A minibinder against an archaeal 4Fe-4S dicluster domain protein

The binder covered a mostly helical surface of the target, an archaeal 4Fe-4S dicluster domain protein. Alanines and larger hydrophobic residues lay along this surface, with arginines and lysines toward one end and a tyrosine-bearing loop alongside. All structures here were computed, and every effect rests on how a predicted interface scored, with nothing measured.

The target sequence was: MVTGVDDVGLENCIYCGACFRYCSLNAYKELDGMELKALVAAVARIARRGFRPEKDMQVKELLDRCTLQGDCDRVCPAMVRPFLRNKAAKKKIEEAGVCD

The starting design, a 78-residue minibinder, was: PPFYSSPSEAKASYILNVIADKVLDEGLSLEDVIRDIKKDMGLSEDDAKAILKIFKEHPEYIDEEFDKAAEELKKVFQ

The binder's first helix made most of the contacts, with its Tyr14 lying against the target's Tyr15, Met34, Lys37, Ala38 and Ala41. Each variant was compared with the template, meaning the best design so far. All mutations were in the binder.

The first variant combined P2A, F3H and D63N, and predicted affinity stayed about level. The binder's Phe3 had rested on the target's Ala38, Leu39, Gln58, Val59 and Leu62, whereas His3 made a backbone hydrogen bond to Gln58. Asn63 replaced a salt bridge to the target's Arg45 with a hydrogen bond to Arg49, and position 2 had no lasting contact either way. The changes may have been individually mild or may have cancelled. The starting design remained the template.

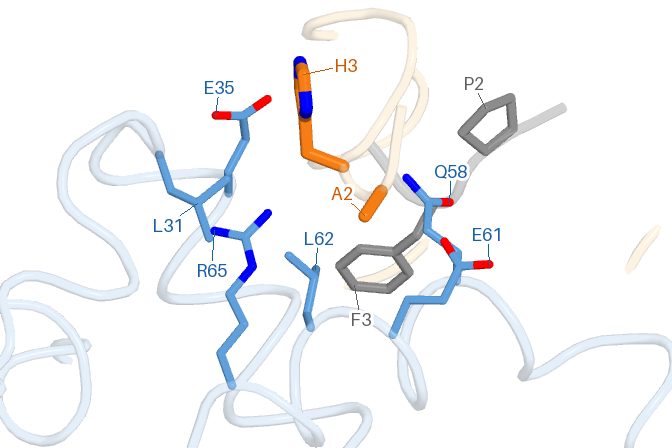
F3H and P2A near the target's Glu35, Gln58 and Leu62, with the old binder laid onto the new pose, old side chains gray, new ones orange and target residues blue. Dashes in these pictures mark polar contacts in a single prediction; some don't hold up in repeat predictions, and the text doesn't count them.

With A20D, D21W and E26L together, predicted affinity rose sharply. The binder's Ala20 had only grazed the target's Arg45, but Asp20 formed salt bridges with Arg45 and Arg49. Trp21 gave up a salt bridge to Arg48 and spread across the target's Leu10, Glu11, Ala44, Arg45, Arg48 and Arg49. Leu26 also lost a bridge to Arg48 while staying against Glu11, and the binder's Asp25 switched its bridge from Arg49 to Arg48.

Arginine offers both a charge for a carboxylate and a long, flat-tipped side chain for an aromatic ring to lie on. The new design plausibly used both, although this variant could not apportion the gain. It became the template, carrying all three mutations forward.

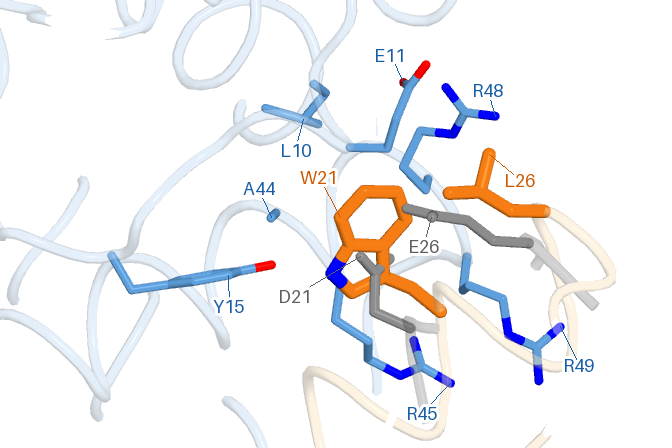
D21W and E26L with the target's Leu10, Glu11, Ala44, Arg45, Arg48 and Arg49.

F3K, D20K and D67Y came next, and predicted affinity fell steeply. The complex could not be modelled reliably, so only the old contacts offered clues. In the template, Phe3 had covered a largely hydrophobic patch, Asp20 had paired with the target's Arg45 and Arg49, and Asp67 with its Lys55. Adding lysines and removing acids probably suited this positive surface poorly, but no single mutation could be blamed.

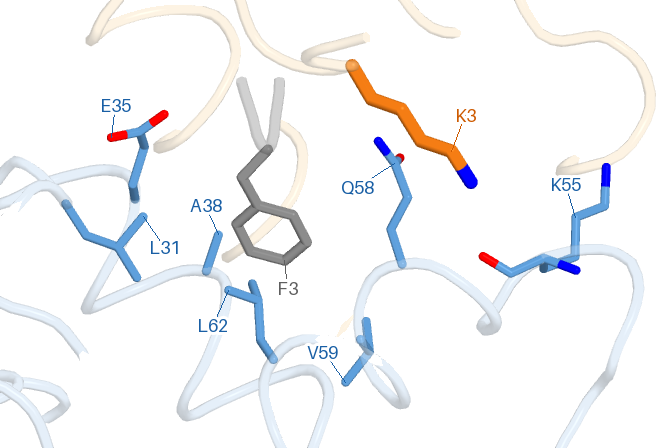
F3K near the target's Glu35, Ala38, Val59 and Leu62, with the variant laid onto the earlier design's pose.

D63K alone brought a large fall in predicted affinity. The binder's Asp63, in a loop, formed a salt bridge with the target's Arg49 in this template. Lys63 found no stable partner, and the binder's Asp25 lost its close fit against Arg48. Reversing the charge probably turned an attraction into a repulsion.

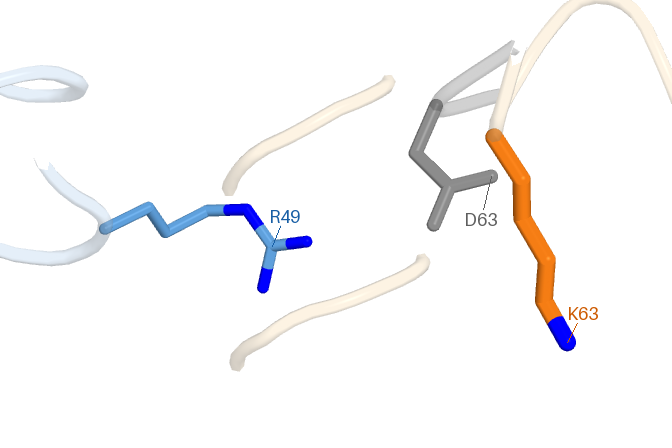
D63K and the target's Arg49.

Predicted affinity also fell heavily with L24S. The binder's Leu24 had leaned on the target's Arg49, and with serine there was no dependable model of the complex. A leucine can shelter the hydrocarbon part of an arginine, which a short, polar serine presumably could not do. Serine is also less favorable in a helix.

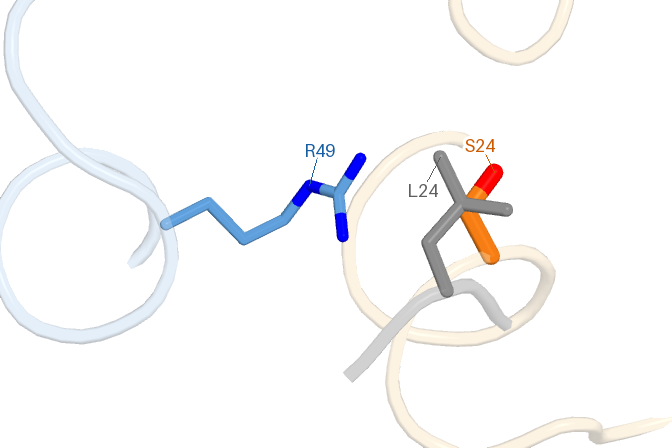
L24S and the target's Arg49.

D63T lowered predicted affinity, though by less than D63K had. Thr63 made no lasting contact, so the bridge to the target's Arg49 was gone, and the binder's Asp40 also lost its bridge to Lys37. The ordering fitted the idea that removing a charge cost less than reversing it. The asparagine tolerated earlier had kept a hydrogen bond to Arg49, though in a different template and alongside other mutations.

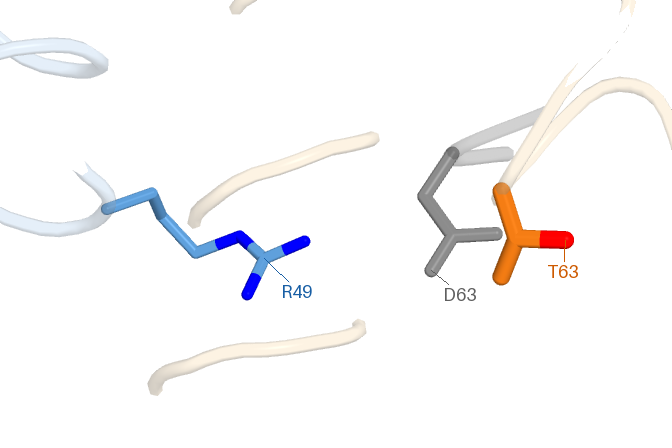
D63T beside the target's Arg49.

For A10I, predicted affinity fell. The binder's Ala10 had sat against the target's Met34, and Ile10 touched both Met34 and Glu35. The added contact did not explain the loss, though a branched side chain may have crowded a spot where the two proteins came close.

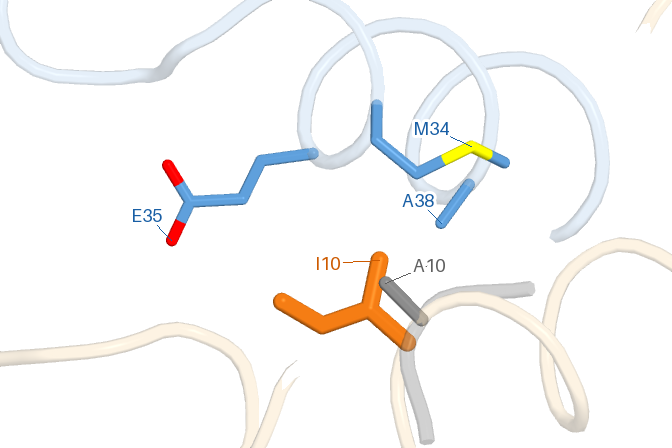
A10I with the target's Met34, Glu35 and Ala38.

The combination of P2I, Y4R and K22D sent predicted affinity far down. In the template, the binder's Tyr4 had rested on the target's Ala38, while Pro2 had only brushed Gln58, and Lys22 had been in faint contact with Glu11 and Tyr15. The variant's placement was too uncertain to interpret. Losing the aromatic ring or putting an acid near Glu11 might have hurt, but the effects could not be separated.

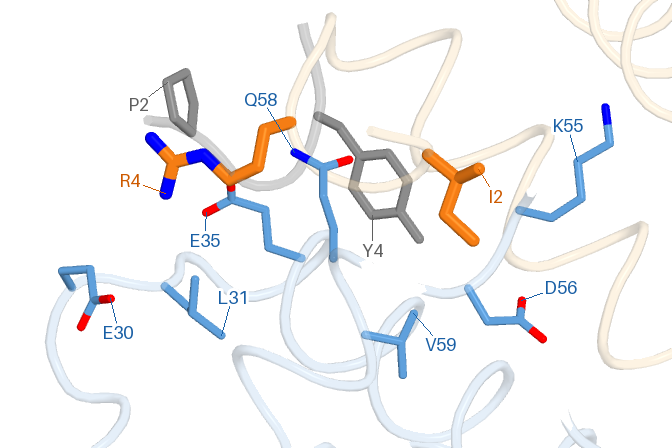
Y4R and P2I near the target's Glu35, Gln58 and Val59, with the variant laid onto the earlier design's pose.

N17W caused a steep fall in predicted affinity. The binder's Asn17 had fitted against the target's Ala41, Ala42 and Arg45 and hydrogen-bonded to Arg52. No trustworthy arrangement emerged with tryptophan. Alanines let a partner helix approach closely, so there was probably too little room for so large a ring.

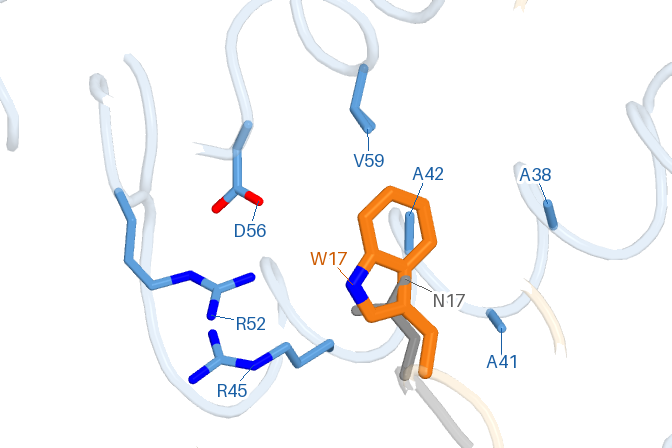
N17W with the target's Ala41, Ala42, Arg45 and Arg52.

When S13W was tried, predicted affinity fell. The binder's Ser13 had just reached the target's Ala38, and Trp13 merely skimmed Lys55. Elsewhere, the binder's Asp20 settled against Arg49, while Asp40 lost its bridge to Lys37. The tryptophan apparently added bulk without finding a surface to cover.

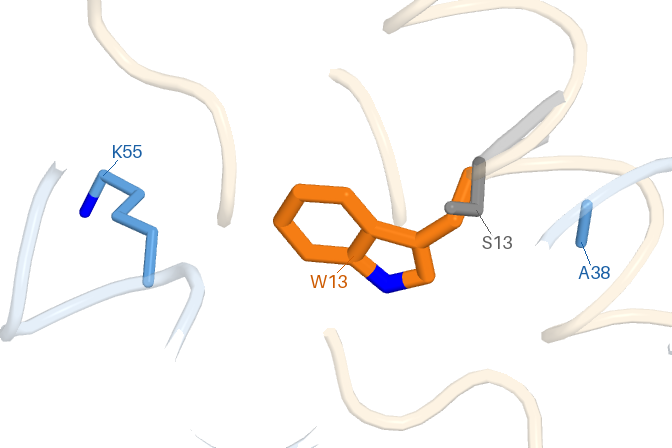
S13W with the target's Ala38 and Lys55.

The conservative mutation L24I reduced predicted affinity. Ile24 lay against the target's Arg49 just as Leu24 had, so the contacts left the difference unexplained. Isoleucine branches nearer the backbone and may have fitted less well. It still fared better than serine, consistent with a preference for a hydrophobic side chain.

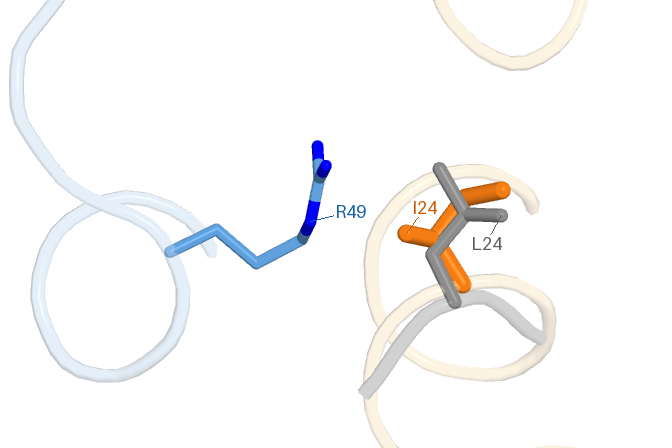
L24I and the target's Arg49.

F3P left predicted affinity essentially unchanged, and the template was retained. Pro3 kept the phenylalanine's contacts with the target's Glu35, Gln58 and Leu62 but lost Ala38, Leu39 and Val59. It gained Leu31 and a backbone hydrogen bond to Gln58. Together with the earlier histidine variant, this suggested that the binder's N-terminal loop could sit here in more than one way.

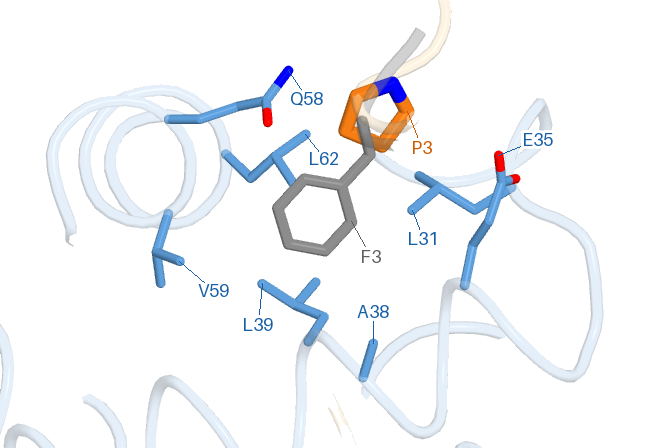
F3P with the target's Leu31, Glu35, Leu39, Gln58, Val59 and Leu62.

Predicted affinity dropped with W21V. Val21 still touched the target's Ala44 and Arg45 but fell short of Leu10, Glu11, Arg48 and Arg49. The binder's Tyr14 also lost Ala41 and Asn17 lost its hydrogen bond to Arg52, although Lys22 gained contact with Tyr15. This single mutation showed that Trp21 mattered in the template, probably through the breadth of its ring.

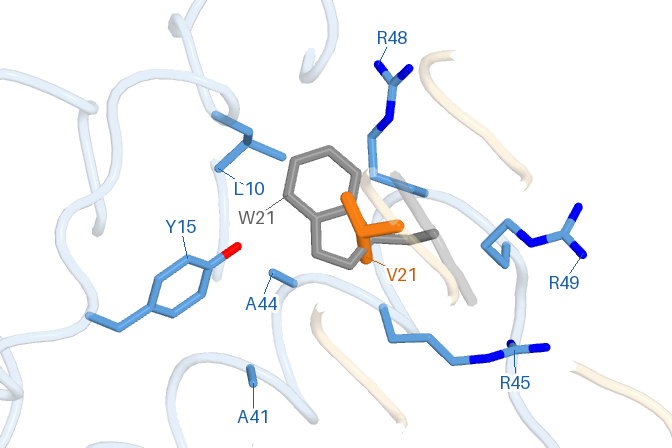
W21V with the target's Leu10, Ala44, Arg45, Arg48 and Arg49.

At the same position, W21N produced a large fall in predicted affinity. Asn21 hydrogen-bonded to the target's Tyr15, Arg48 and the backbone of Ala41, but the tryptophan's broad coverage was gone. The binder's Tyr14 and Asn17 lost the same contacts as with valine, and Ala10 came away from Met34. Polar groups must shed water to pair up, so the new bonds may have repaid little. The order of tryptophan, valine and asparagine suggested that both size and hydrophobicity counted.

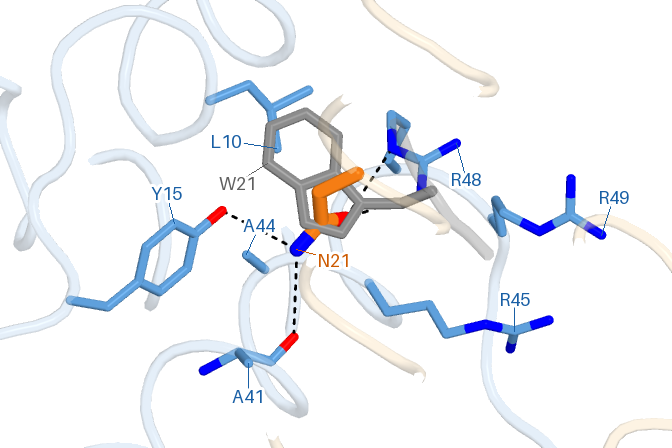
W21N with the target's Tyr15, Ala41, Arg45 and Arg48.

N17I, F66E and D67T were made together, and predicted affinity fell a long way. The mutations removed Asn17's hydrogen bond to the target's Arg52, the Phe66 ring that had lain on Arg52 and Lys55, and Asp67's bridge to Lys55. No credible model showed what replaced them. Disturbing several partners of the same basic residues may have been too much, but individual costs remained unknown.

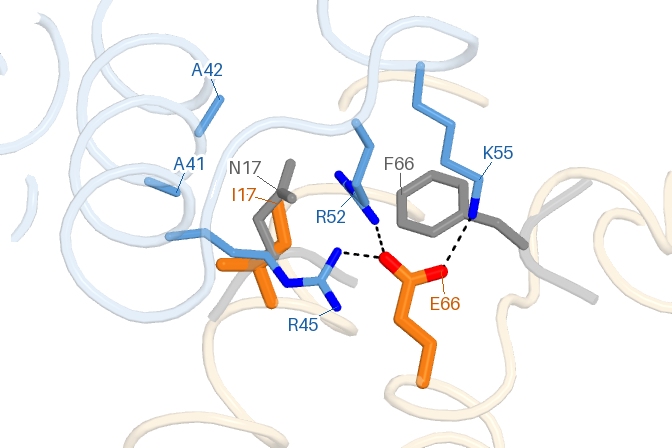
N17I and F66E with the target's Ala41, Ala42, Arg45, Arg52 and Lys55.

With D40N, predicted affinity rose. Asp40, in the binder's second helix, had formed a salt bridge with the target's Lys37. Asn40 instead made a backbone hydrogen bond to Lys37 and settled against the target's Ile14. A neutral amide is easier to bury than a carboxylate, which may have allowed the approach to this hydrophobic residue. The variant became the template.

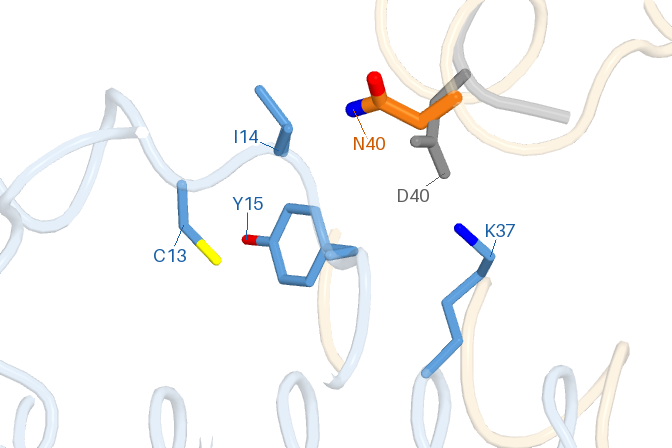
D40N with the target's Cys13, Ile14, Tyr15 and Lys37.

N17D raised predicted affinity further. Asp17 preserved the asparagine's fit against the target's Ala41, Ala42 and Arg45, and exchanged the hydrogen bond to Arg52 for salt bridges with Arg45 and Lys55. The binder's Asp20 gave up its own bridge to Arg45. Unlike the tryptophan and isoleucine tried here, aspartate kept nearly the same shape, and its charge probably suited the basic neighbors. N17D was carried into the new template.

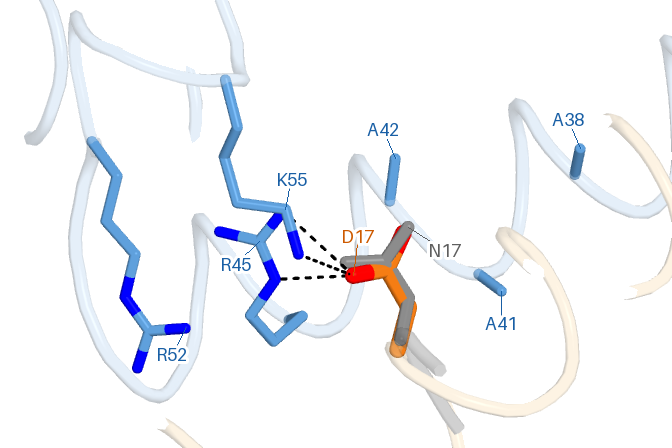
N17D with the target's Ala41, Ala42, Arg45, Arg52 and Lys55.

D25E made predicted affinity fall sharply. Glu25 still lay against the target's Arg48 and Arg49, but the salt bridge that Asp25 had made with Arg48 disappeared. The binder's Asn40 also lost Ile14, and Phe66 lost Arg52. The charge was unchanged, so the extra methylene probably misplaced the carboxylate and may have shifted the binder.

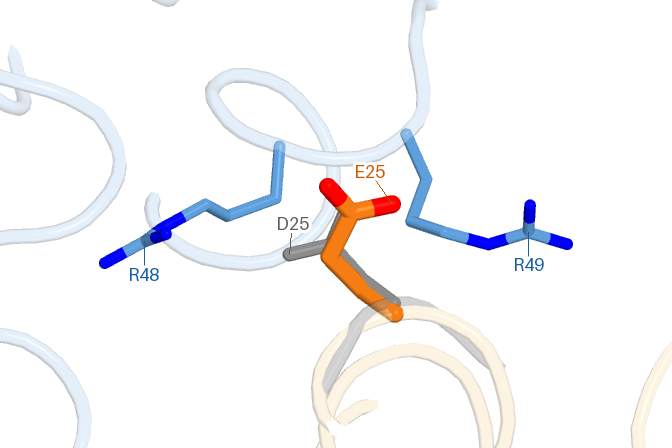
D25E with the target's Arg48 and Arg49.

For V18Y, the fall in predicted affinity was large. Tyr18 touched the target's Tyr15, as Val18 had, and found no new partner. Meanwhile the binder's Trp21 lost Arg49, Leu26 lost Glu11 and Asn40 lost Ile14. The larger ring may have acted as a wedge, loosening the contacts around it.

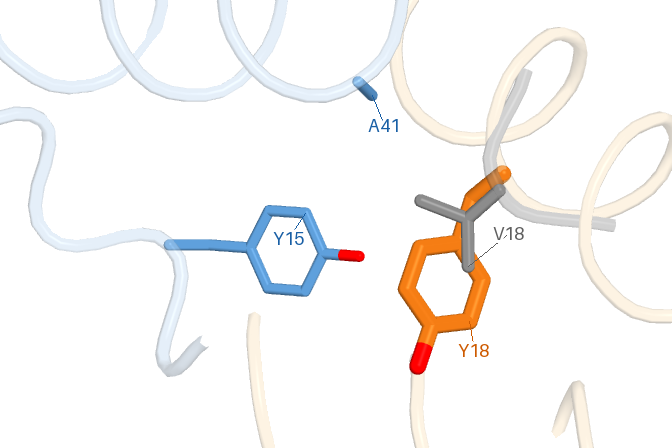
V18Y with the target's Tyr15 and Ala41.

The best design overall carried N17D, A20D, D21W, E26L and D40N. Its interface was modelled with confidence, and its predicted affinity stood far above that of the starting design.

Its sequence was: PPFYSSPSEAKASYILDVIDWKVLDLGLSLEDVIRDIKKNMGLSEDDAKAILKIFKEHPEYIDEEFDKAAEELKKVFQ

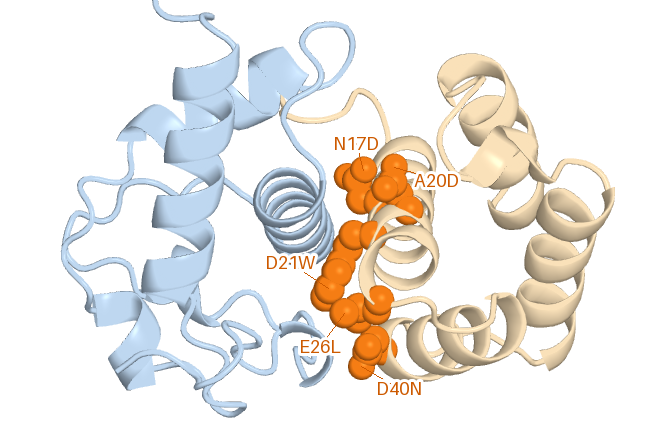
The whole final complex, with the target pale blue, the binder pale orange and side chains that differ from the start as orange spheres.

Overall, the predictions favored a binder that met the target's basic residues with both short acids and hydrophobic cover. In the final model, the binder's Asp17 paired with the target's Arg45 and Lys55, Asp20 with Arg49 and Arg52, Asp25 with Arg48, and Asp63 with Arg49. Among these, the binder's Trp21 reached from the target's Leu10 to the arginines, and Leu24 lay along Arg49. Beside the target's Ile14, neutral asparagine was preferred to aspartate at binder position 40.

The predictions also favored compact side chains at binder positions 10, 13, 17 and 18, while position 3 accepted proline as well as phenylalanine. The binder's Tyr14 and Phe66 made aromatic contacts but were never tested alone, and neither were Asp20 and Leu26. The changes to avoid, according to the models, were added bulk at the compact positions, a smaller or polar residue at 21, serine or isoleucine at 24, a longer acid at 25, and lysine or threonine at 63, facing the target's Arg49.